Mutating a helical minibinder against a Rho-binding antiterminator

The chemical problem at this site was to cover a mixed surface. The target, the Rho-binding antiterminator from Rhodonellum, presented strands on which leucines and aromatic rings lay among charged side chains, bordered by loops with accessible backbone and by its own N-terminus. A binder had to bury the greasy parts while finding partners for any polar groups it took away from water.

Target sequence: MTHSMKGKRKYIPINCGYYDRLEAWATTKKTCAITYKNGDSTELVSTKILDLKLLDGIEYLFGENGFLLRLDDLVSIDGIPLEMGNCTF

The starting binder, 91 residues long: SMSEKEIEKIVEKLMELLAEKIKNDPEFKELAQKIAKELGMDSAIYFLGQEGREILKEIMPGISEEDLQKIMNRLMEELKKHRKKFEELLQ

Backbone model:
């Protein structure tokens, strides 16, 4: 489990427009360059997004080869920085 | 690049370490159990795979991305083959 998944850190939902990007990338089966936080480090994985799931109010990204990440640990995908906050529409 | 025999040995070690972690780490076991119950055992297998990925990076610092992906592909296959074992450990 990633470092952030071990604690009871409060989950902060990502921007809904960014979530829609994740859905689009998953649907088109795009191989994404995902940069994410793992403890004090920032790491990179190249993977398709196989699924997005919710558990106890926490949103998870499921990638290839056992990759699993809380969405609030994202830094960027294909150079597009993570957005936080509510949709304003 | 790593031979098939080297990959199999590392995967066997990772399988042992994952089983031991379920037995010896209550926080890890509880999260795996919750994932299995709420999202299904396929999702729990992915959670176990993610822990295996972190262990692999610890025991083989500096592993190439290519070798990491080869080992992880085989580990996920083995976790799926031994699904019932892990279901029983998570009861």
């Amino acid at each position: 489990m990633t470092h952030s998944m071990k604690g009871k850190r409060k989950y902060i939902p990502i921007n809904c427009g960014y979530y829609d990007r994740l859905e689009a990338w998953a649907t088109t089966k795009k191989t994404c360059a995902i940069t994410y936080k793992n403890g004090d480090s920032t790491e990179l994985v190249s993977t398709k997004i196989l699924d997005l799931k919710l558990l106890d109010g926490i949103e998870y990204l499921f990638g290839e080869n056992g990759f699993l990440l809380r969405l609030d640990d994202l830094v960027s995908i294909d150079g597009i920085p993570l957005e936080m906050g509510n949709c304003t529409f | 690049s790593m031979s098939e025999k080297e990959i199999e040995k590392i995967v066997e070690k990772l399988m042992e370490l994952l089983a031991e972690k379920i037995k010896n780490d209550p926080e890890f076991k509880e999260l795996a159990q919750k994932i299995a119950k709420e999202l299904g055992m396929d999702s729990a297998i992915y959670f176990l795979g993610q822990e295996g990925r972190e262990i692999l990076k610890e025991i083989m610092p500096g592993i190439s991305e290519e070798d990491l992906q080869k080992i992880m592909n085989r580990l996920m296959e083995e976790l799926k083959k031994h699904r019932k074992k892990f279901e029983e450990l998570l009861q």

The binder met the target through its second, third and fourth helices. Each variant was made from, and compared with, the best design up to that point, called the parent. All structures and outcomes here were computed, and none was tested by experiment.

1. Predicted affinity for the E51M variant went down. Glu51, in the binder's third helix, had rested against the target's Met1 and hydrogen-bonded to its backbone. Methionine lay against Thr2 instead, and the binder's Phe47 also lost touch with Met1. The carboxylate probably helped hold the target's N-terminus in place, which a thioether would do poorly.

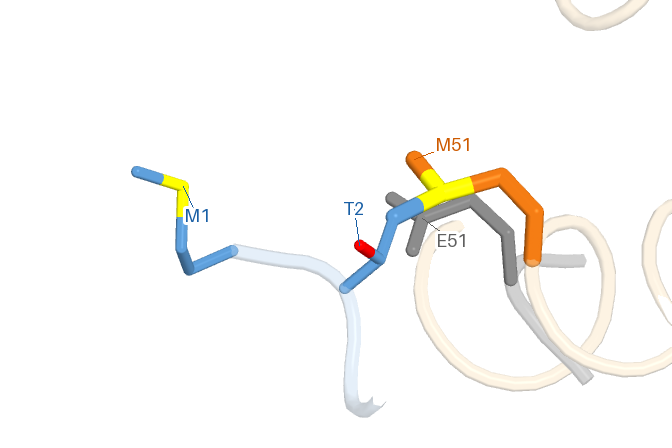
E51M near the target's Met1 and Thr2, with the old side chain in gray, the new one in orange and target residues in blue. Here and below, any dashes link polar atoms that lie close in one sampled model; the description keeps to bonds found in a majority of the models.

2. The E54K variant showed greatly reduced binding in the prediction. Glu54, also in the third helix, had hydrogen-bonded to the target's Asn38 while sitting close to the like charge of Glu43. Lysine might have relieved that repulsion, yet the variant could not be placed reliably on the target. Perhaps a hydrogen-bond acceptor was needed here, or another cation was unwelcome beside the binder's own Arg53 and Lys57.

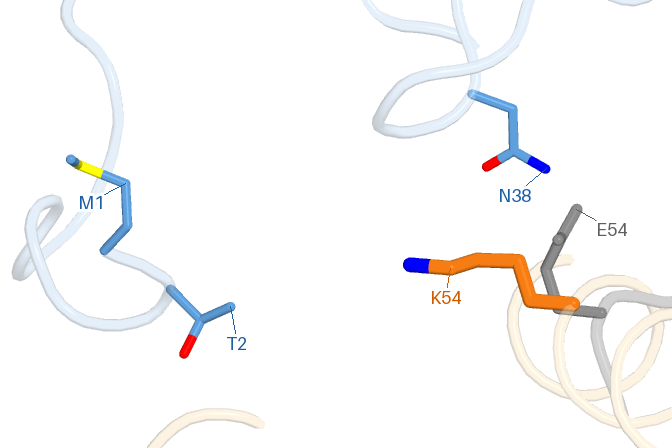
E54K, with the target's Met1, Thr2 and Asn38.

3. The M72R variant was predicted to engage the target less strongly than the parent did. Met72, in the fourth helix, had lain against the target's loop residue Asn65. Arginine formed a salt bridge with Glu43, but with the binder docked differently. The new ion pair apparently did not make up for leaving the original arrangement.

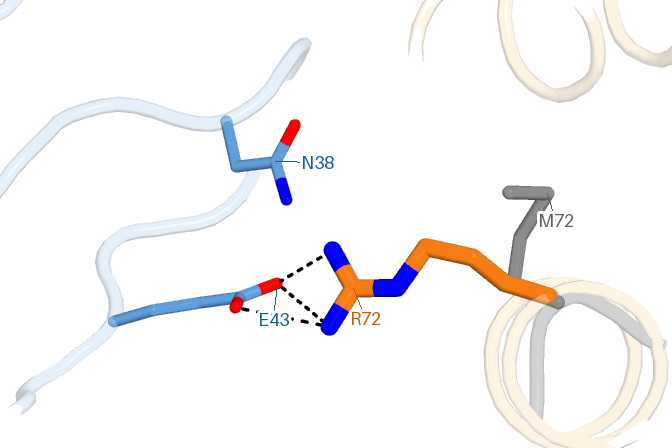
M72R near the target's Asn38 and Glu43, with the old binder superposed on the new pose.

4. F47Y with Q50K was likely a setback for predicted binding. In the third helix, Phe47 had contacted the target's Met1, Met5 and Leu68, while Gln50 had touched Thr2 and Leu68, hydrogen-bonded to the Leu68 backbone and made a main-chain hydrogen bond with Gly66. Tyrosine and lysine kept only the packing on Leu68, and the binder's Phe28 and Glu51 no longer packed against Met1. Either a hydroxyl among nonpolar groups or the loss of the glutamine amide could have been responsible.

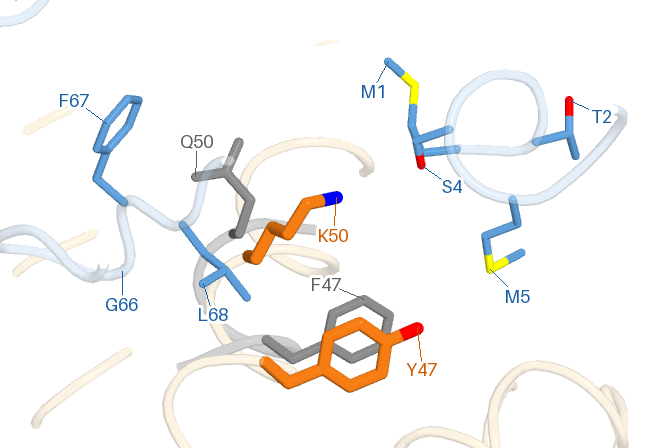
F47Y and Q50K, with the target's Met1, Thr2, Ser4, Met5, Gly66, Phe67 and Leu68.

5. E27Q with E54R pointed to a large loss of predicted affinity. Glu27, in the second helix, had leaned on the target's Lys6, and Glu54 had bonded to Asn38. The double variant had no dependable docking in which to read new contacts. Its resemblance to E54K suggested trouble with positive charge at position 54, although E27Q may have contributed.

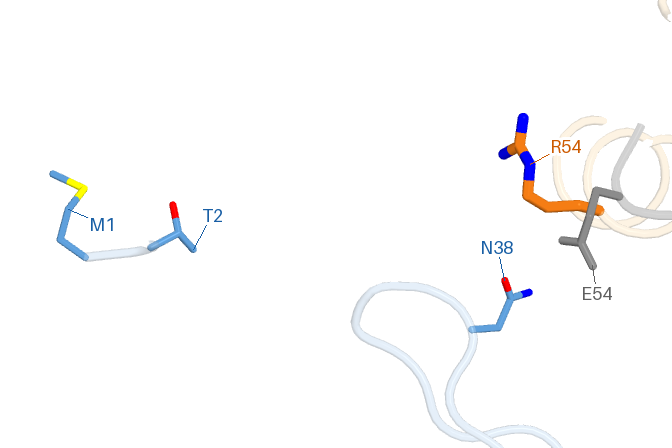
E54R, with the target's Met1, Thr2 and Asn38.

6. Predicted affinity for the L39F and Y46L variant fell sharply. The binder's Leu39, in the second helix, had fitted against the target's Lys53 and Leu55, and Tyr46, in the third, had covered Phe62 and Gly66. The variant's position on the target was left uncertain. Added bulk at 39 might have crowded the strand, or leucine at 46 might have covered too little, and the two effects could not be separated.

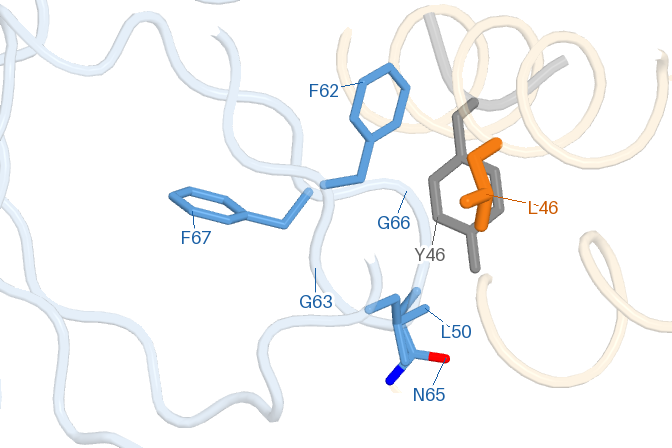
Y46L, with the target's Leu50, Phe62, Gly63, Asn65, Gly66 and Phe67.

7. The Y46R variant showed reduced binding to the target in the model. Arginine preserved tyrosine's contact with the target's Phe62 and reached Leu50, but gave up Gly66, while the binder's Glu54 picked up Thr2. A long chain with a flat guanidinium can lie along an aromatic ring, so arginine seemed at least a partial substitute. The cost in this parent may have come from uncovering the glycine.

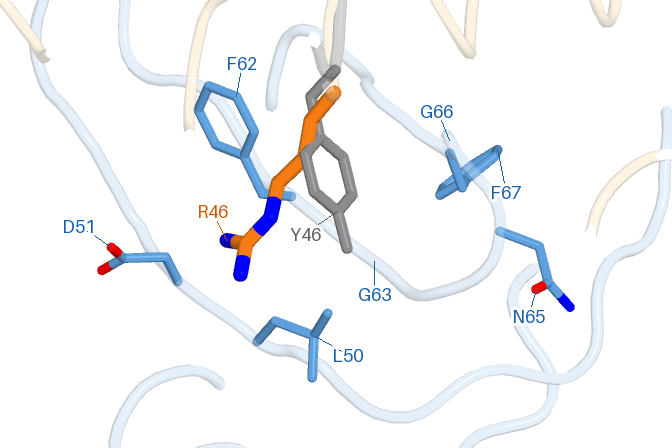
Y46R, with the target's Leu50, Asp51, Phe62, Gly63, Asn65, Gly66 and Phe67.

8. The E27R variant was computed to bind less strongly than the parent. Where the binder's glutamate had rested on the target's Lys6, arginine ended up near the like charge of Lys8. Repulsion from this lysine-rich stretch was the plausible cause, and a new contact between the binder's Glu54 and the target's Met1 did not offset it.

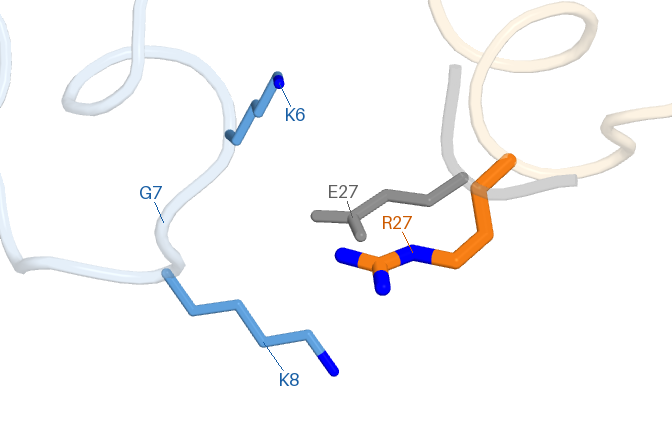
E27R, with the target's Lys6, Gly7 and Lys8.

9. R53K was likely a major setback, by prediction. Arg53, in the binder's third helix, had lain against the target's Phe67 and hydrogen-bonded to the backbone of Asn65. Lysine retained the charge, but no trustworthy binding mode emerged. That suggested a need for the guanidinium itself, which can donate hydrogen bonds from its edge while presenting its face to a ring.

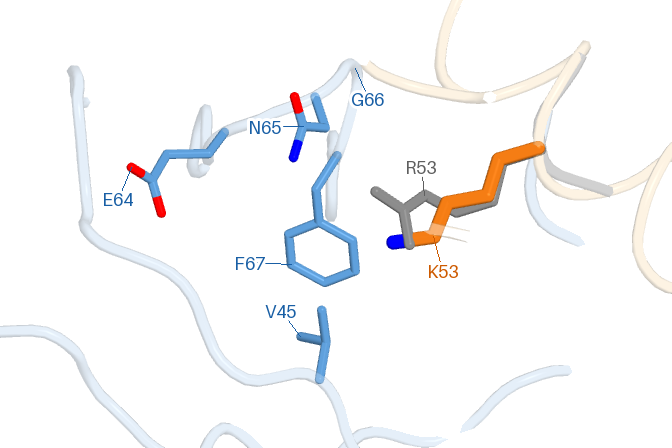
R53K superposed on the earlier design's pose, with the target's Val45, Glu64, Asn65, Gly66 and Phe67.

10. F28L with N73Q pointed to a gain in predicted affinity. Phe28, in the second helix, had packed against the target's Met1, which leucine only grazed. In the fourth helix, Gln73 brushed the target's Asn65 as lightly as asparagine had. These contacts did not explain the gain, and neither mutation could be credited alone. Both were carried into the new parent.

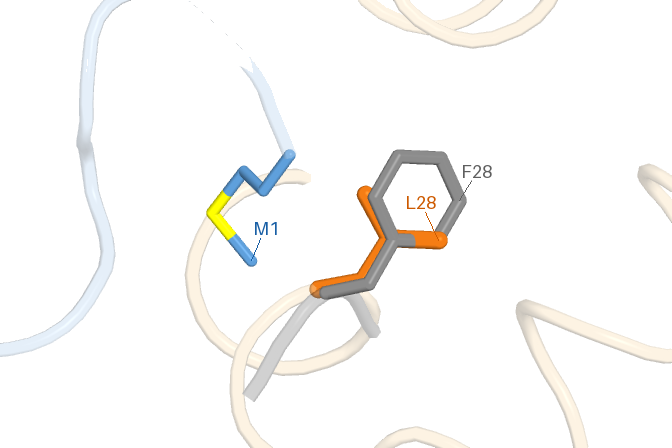
F28L beside the target's Met1.

11. Predicted affinity for the K21A and K57R variant dropped. Position 21, in the first helix, had no persistent target contact as either lysine or alanine. Lys57, in the third, had paired with the target's Glu43 and hydrogen-bonded to Tyr36. Arginine kept the salt bridge but lost the tyrosine, while the binder's Asp25 gained a salt bridge to the target's Lys6. The missing hydrogen bond may have mattered, though an indirect effect of K21A remained possible.

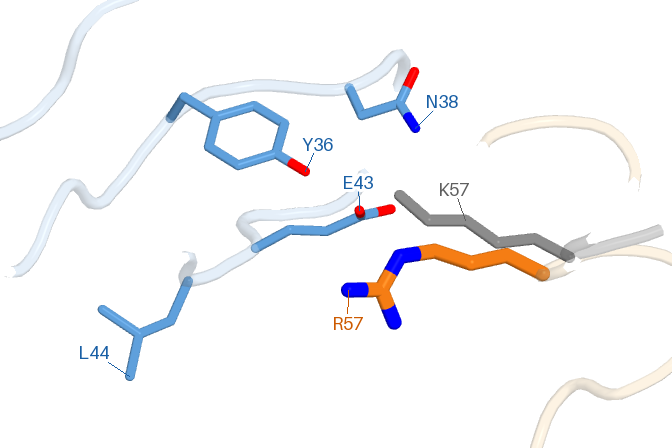
K57R, with the target's Tyr36, Asn38, Glu43 and Leu44.

12. The I35M variant showed improved binding in the prediction. Ile35, in the second helix, had scarcely reached the target's Leu55, whereas methionine settled against Leu55, Tyr60 and Leu68. The longer, unbranched chain appeared to fill hydrophobic space that isoleucine had left open. The salt bridge from the binder's Asp25 to the target's Lys6 also formed. This variant became the parent.

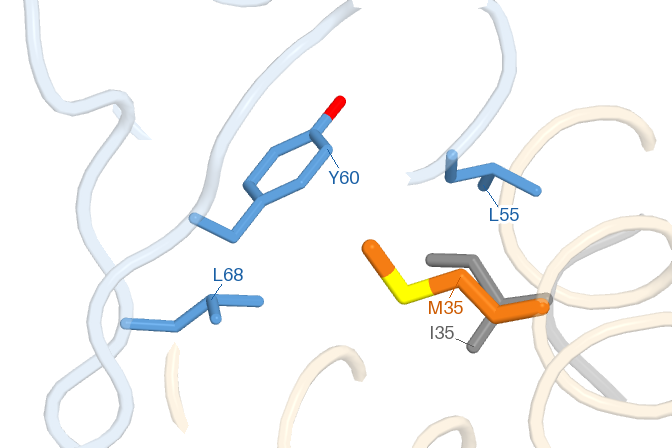
I35M, with the target's Leu55, Tyr60 and Leu68.

13. The R53Y variant was predicted to engage the target far less strongly than the parent did. Tyrosine hydrogen-bonded to the target's Glu43, abandoning arginine's hold on the Asn65 backbone and Phe67, and the binder's Lys57 lost its bond to Tyr36. A flat side chain with a donor was apparently insufficient without arginine's reach and geometry.

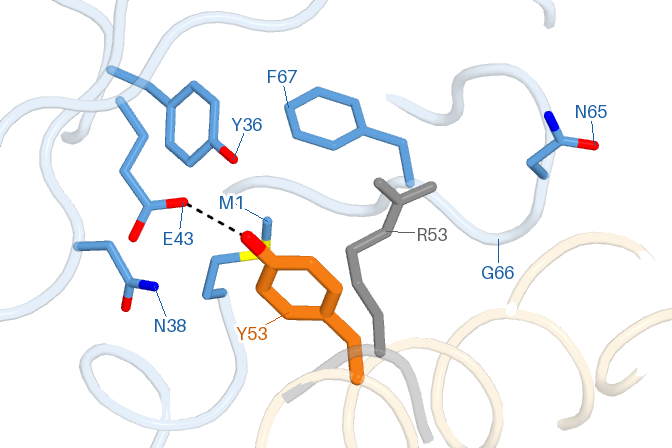
R53Y, with the target's Met1, Tyr36, Asn38, Glu43, Asn65, Gly66 and Phe67.

14. E51D with M72Q was likely a step back in modelled binding. Locally, little seemed amiss: aspartate preserved glutamate's contacts with the target's Met1, and glutamine stayed against Asn65 while adding a hydrogen bond to its backbone. However, the binder's Arg53 lost both that backbone and Phe67, and Asp25 lost the target's Lys6. Gln72 may have competed with Arg53 for the loop, but the shorter acid at 51 could not be excluded as a cause.

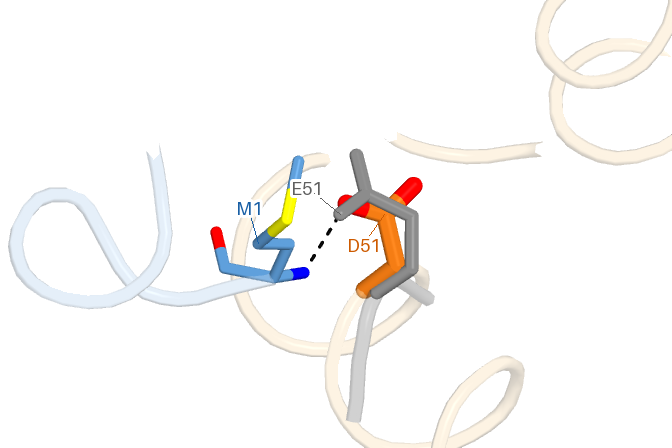
E51D beside the target's Met1.

15. F47L pointed to higher predicted affinity. Leucine kept phenylalanine's contacts with the target's Met1 and Leu68 and let go of Met5, while the binder's Leu31 and Gln50 closed on Met1. A smaller side chain that remained nonpolar, unlike the earlier tyrosine, probably let its neighbors gather around the methionine. The gain came despite losing the salt bridge from Asp25 to the target's Lys6, and Leu47 was carried forward.

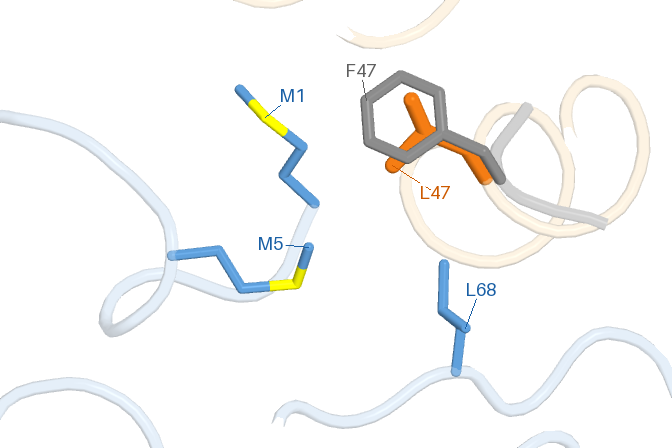
F47L, with the target's Met1, Met5 and Leu68.

16. Predicted affinity for the R53Q variant declined. Glutamine only skimmed the target's Tyr36 and replaced neither of arginine's interactions with Asn65 and Phe67. The main-chain hydrogen bond from the binder's Gln50 to the target's Gly66 disappeared too, suggesting that Arg53 helped seat the helix against this loop.

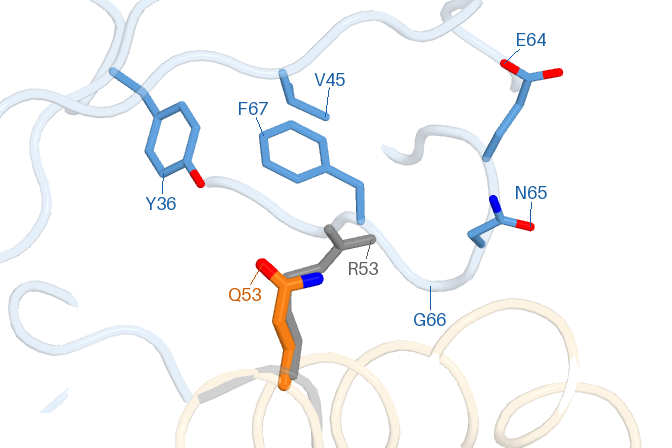
R53Q, with the target's Tyr36, Val45, Glu64, Asn65, Gly66 and Phe67.

17. The R53F variant showed much weaker computed binding. Phenylalanine did not take arginine's place against the target's Phe67, and made only glancing contact with Tyr36 and Glu43. Its ring also had no donor for the Asn65 backbone. Like the other replacements, it seemed unable to combine packing with hydrogen bonding at this loop.

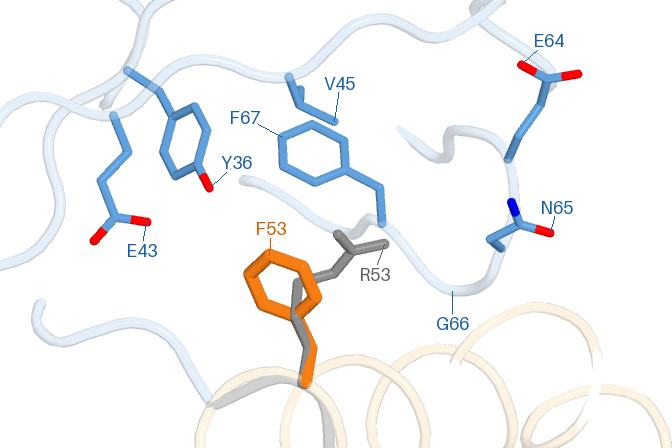
R53F, with the target's Tyr36, Glu43, Val45, Glu64, Asn65, Gly66 and Phe67.

18. The Y46R variant, remade in the current parent, was predicted to bind about as strongly as that parent did. Arginine again held the target's Phe62, but lacked tyrosine's contact with Gly66 and its hydrogen bond to the Gly63 backbone. The binder's Ser43 also lost a hydrogen bond to the target's Lys53, and Leu47 slipped off Met1. The contacts did not explain why a mutation that had hurt earlier was now tolerated. Tyr46 was retained.

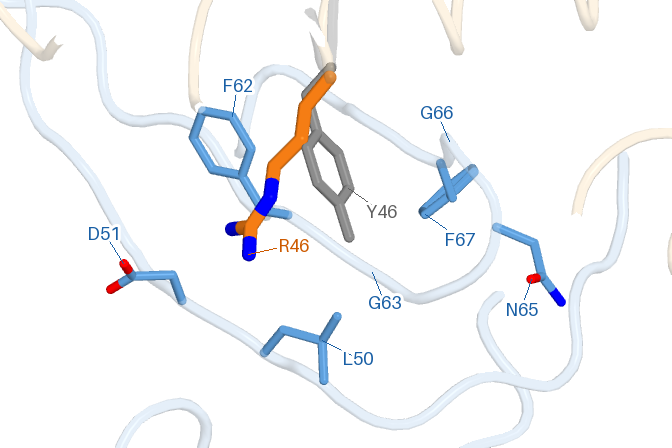
Y46R, with the target's Leu50, Asp51, Phe62, Gly63, Asn65, Gly66 and Phe67.

The best design was variant 15, carrying F28L, I35M, F47L and N73Q. It was predicted to bind far better than the starting binder, with a confidently modelled interface.

Final sequence: SMSEKEIEKIVEKLMELLAEKIKNDPELKELAQKMAKELGMDSAIYLLGQEGREILKEIMPGISEEDLQKIMQRLMEELKKHRKKFEELLQ

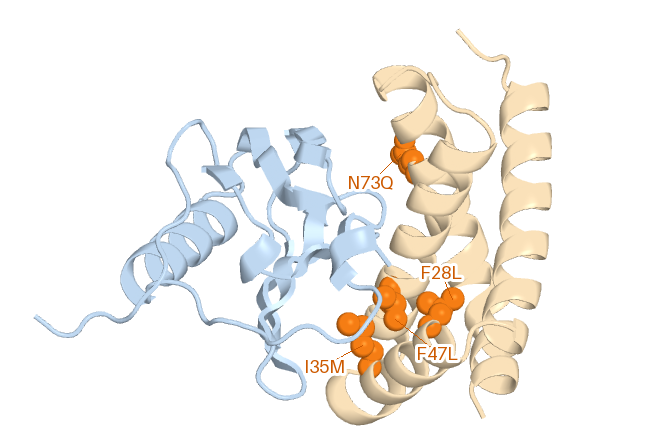
The final complex, with the target in pale blue, the binder in pale orange and side chains that differ from the start as orange spheres.

Against this target, the predictions favored well-fitted nonpolar side chains around precisely placed polar ones. The target's Leu55, Tyr60 and Leu68 suited a long, flexible methionine at binder position 35, with Leu39 sharing the cover of Leu55. The target's Met1 suited a compact leucine at 47, joined by Leu28 and Leu31, with an acid at 51 bonding to its backbone. Over the target's Phe62 and Gly66, tyrosine at 46 was the safer choice, since arginine at best matched it.

The clearest polar preference was arginine at binder position 53, spanning the target's Asn65 backbone and Phe67; lysine, glutamine, tyrosine and phenylalanine all fared worse. Glu54 facing the target's Asn38 also appeared worth keeping, as did Gln50 along the target backbone and Lys57 opposite Glu43, though the last two were changed only alongside other mutations. The predictions argued against positive charge at 27 or 54, and against new salt bridges or hydrogen bonds that came at the expense of the original docking or of Arg53's hold on the loop.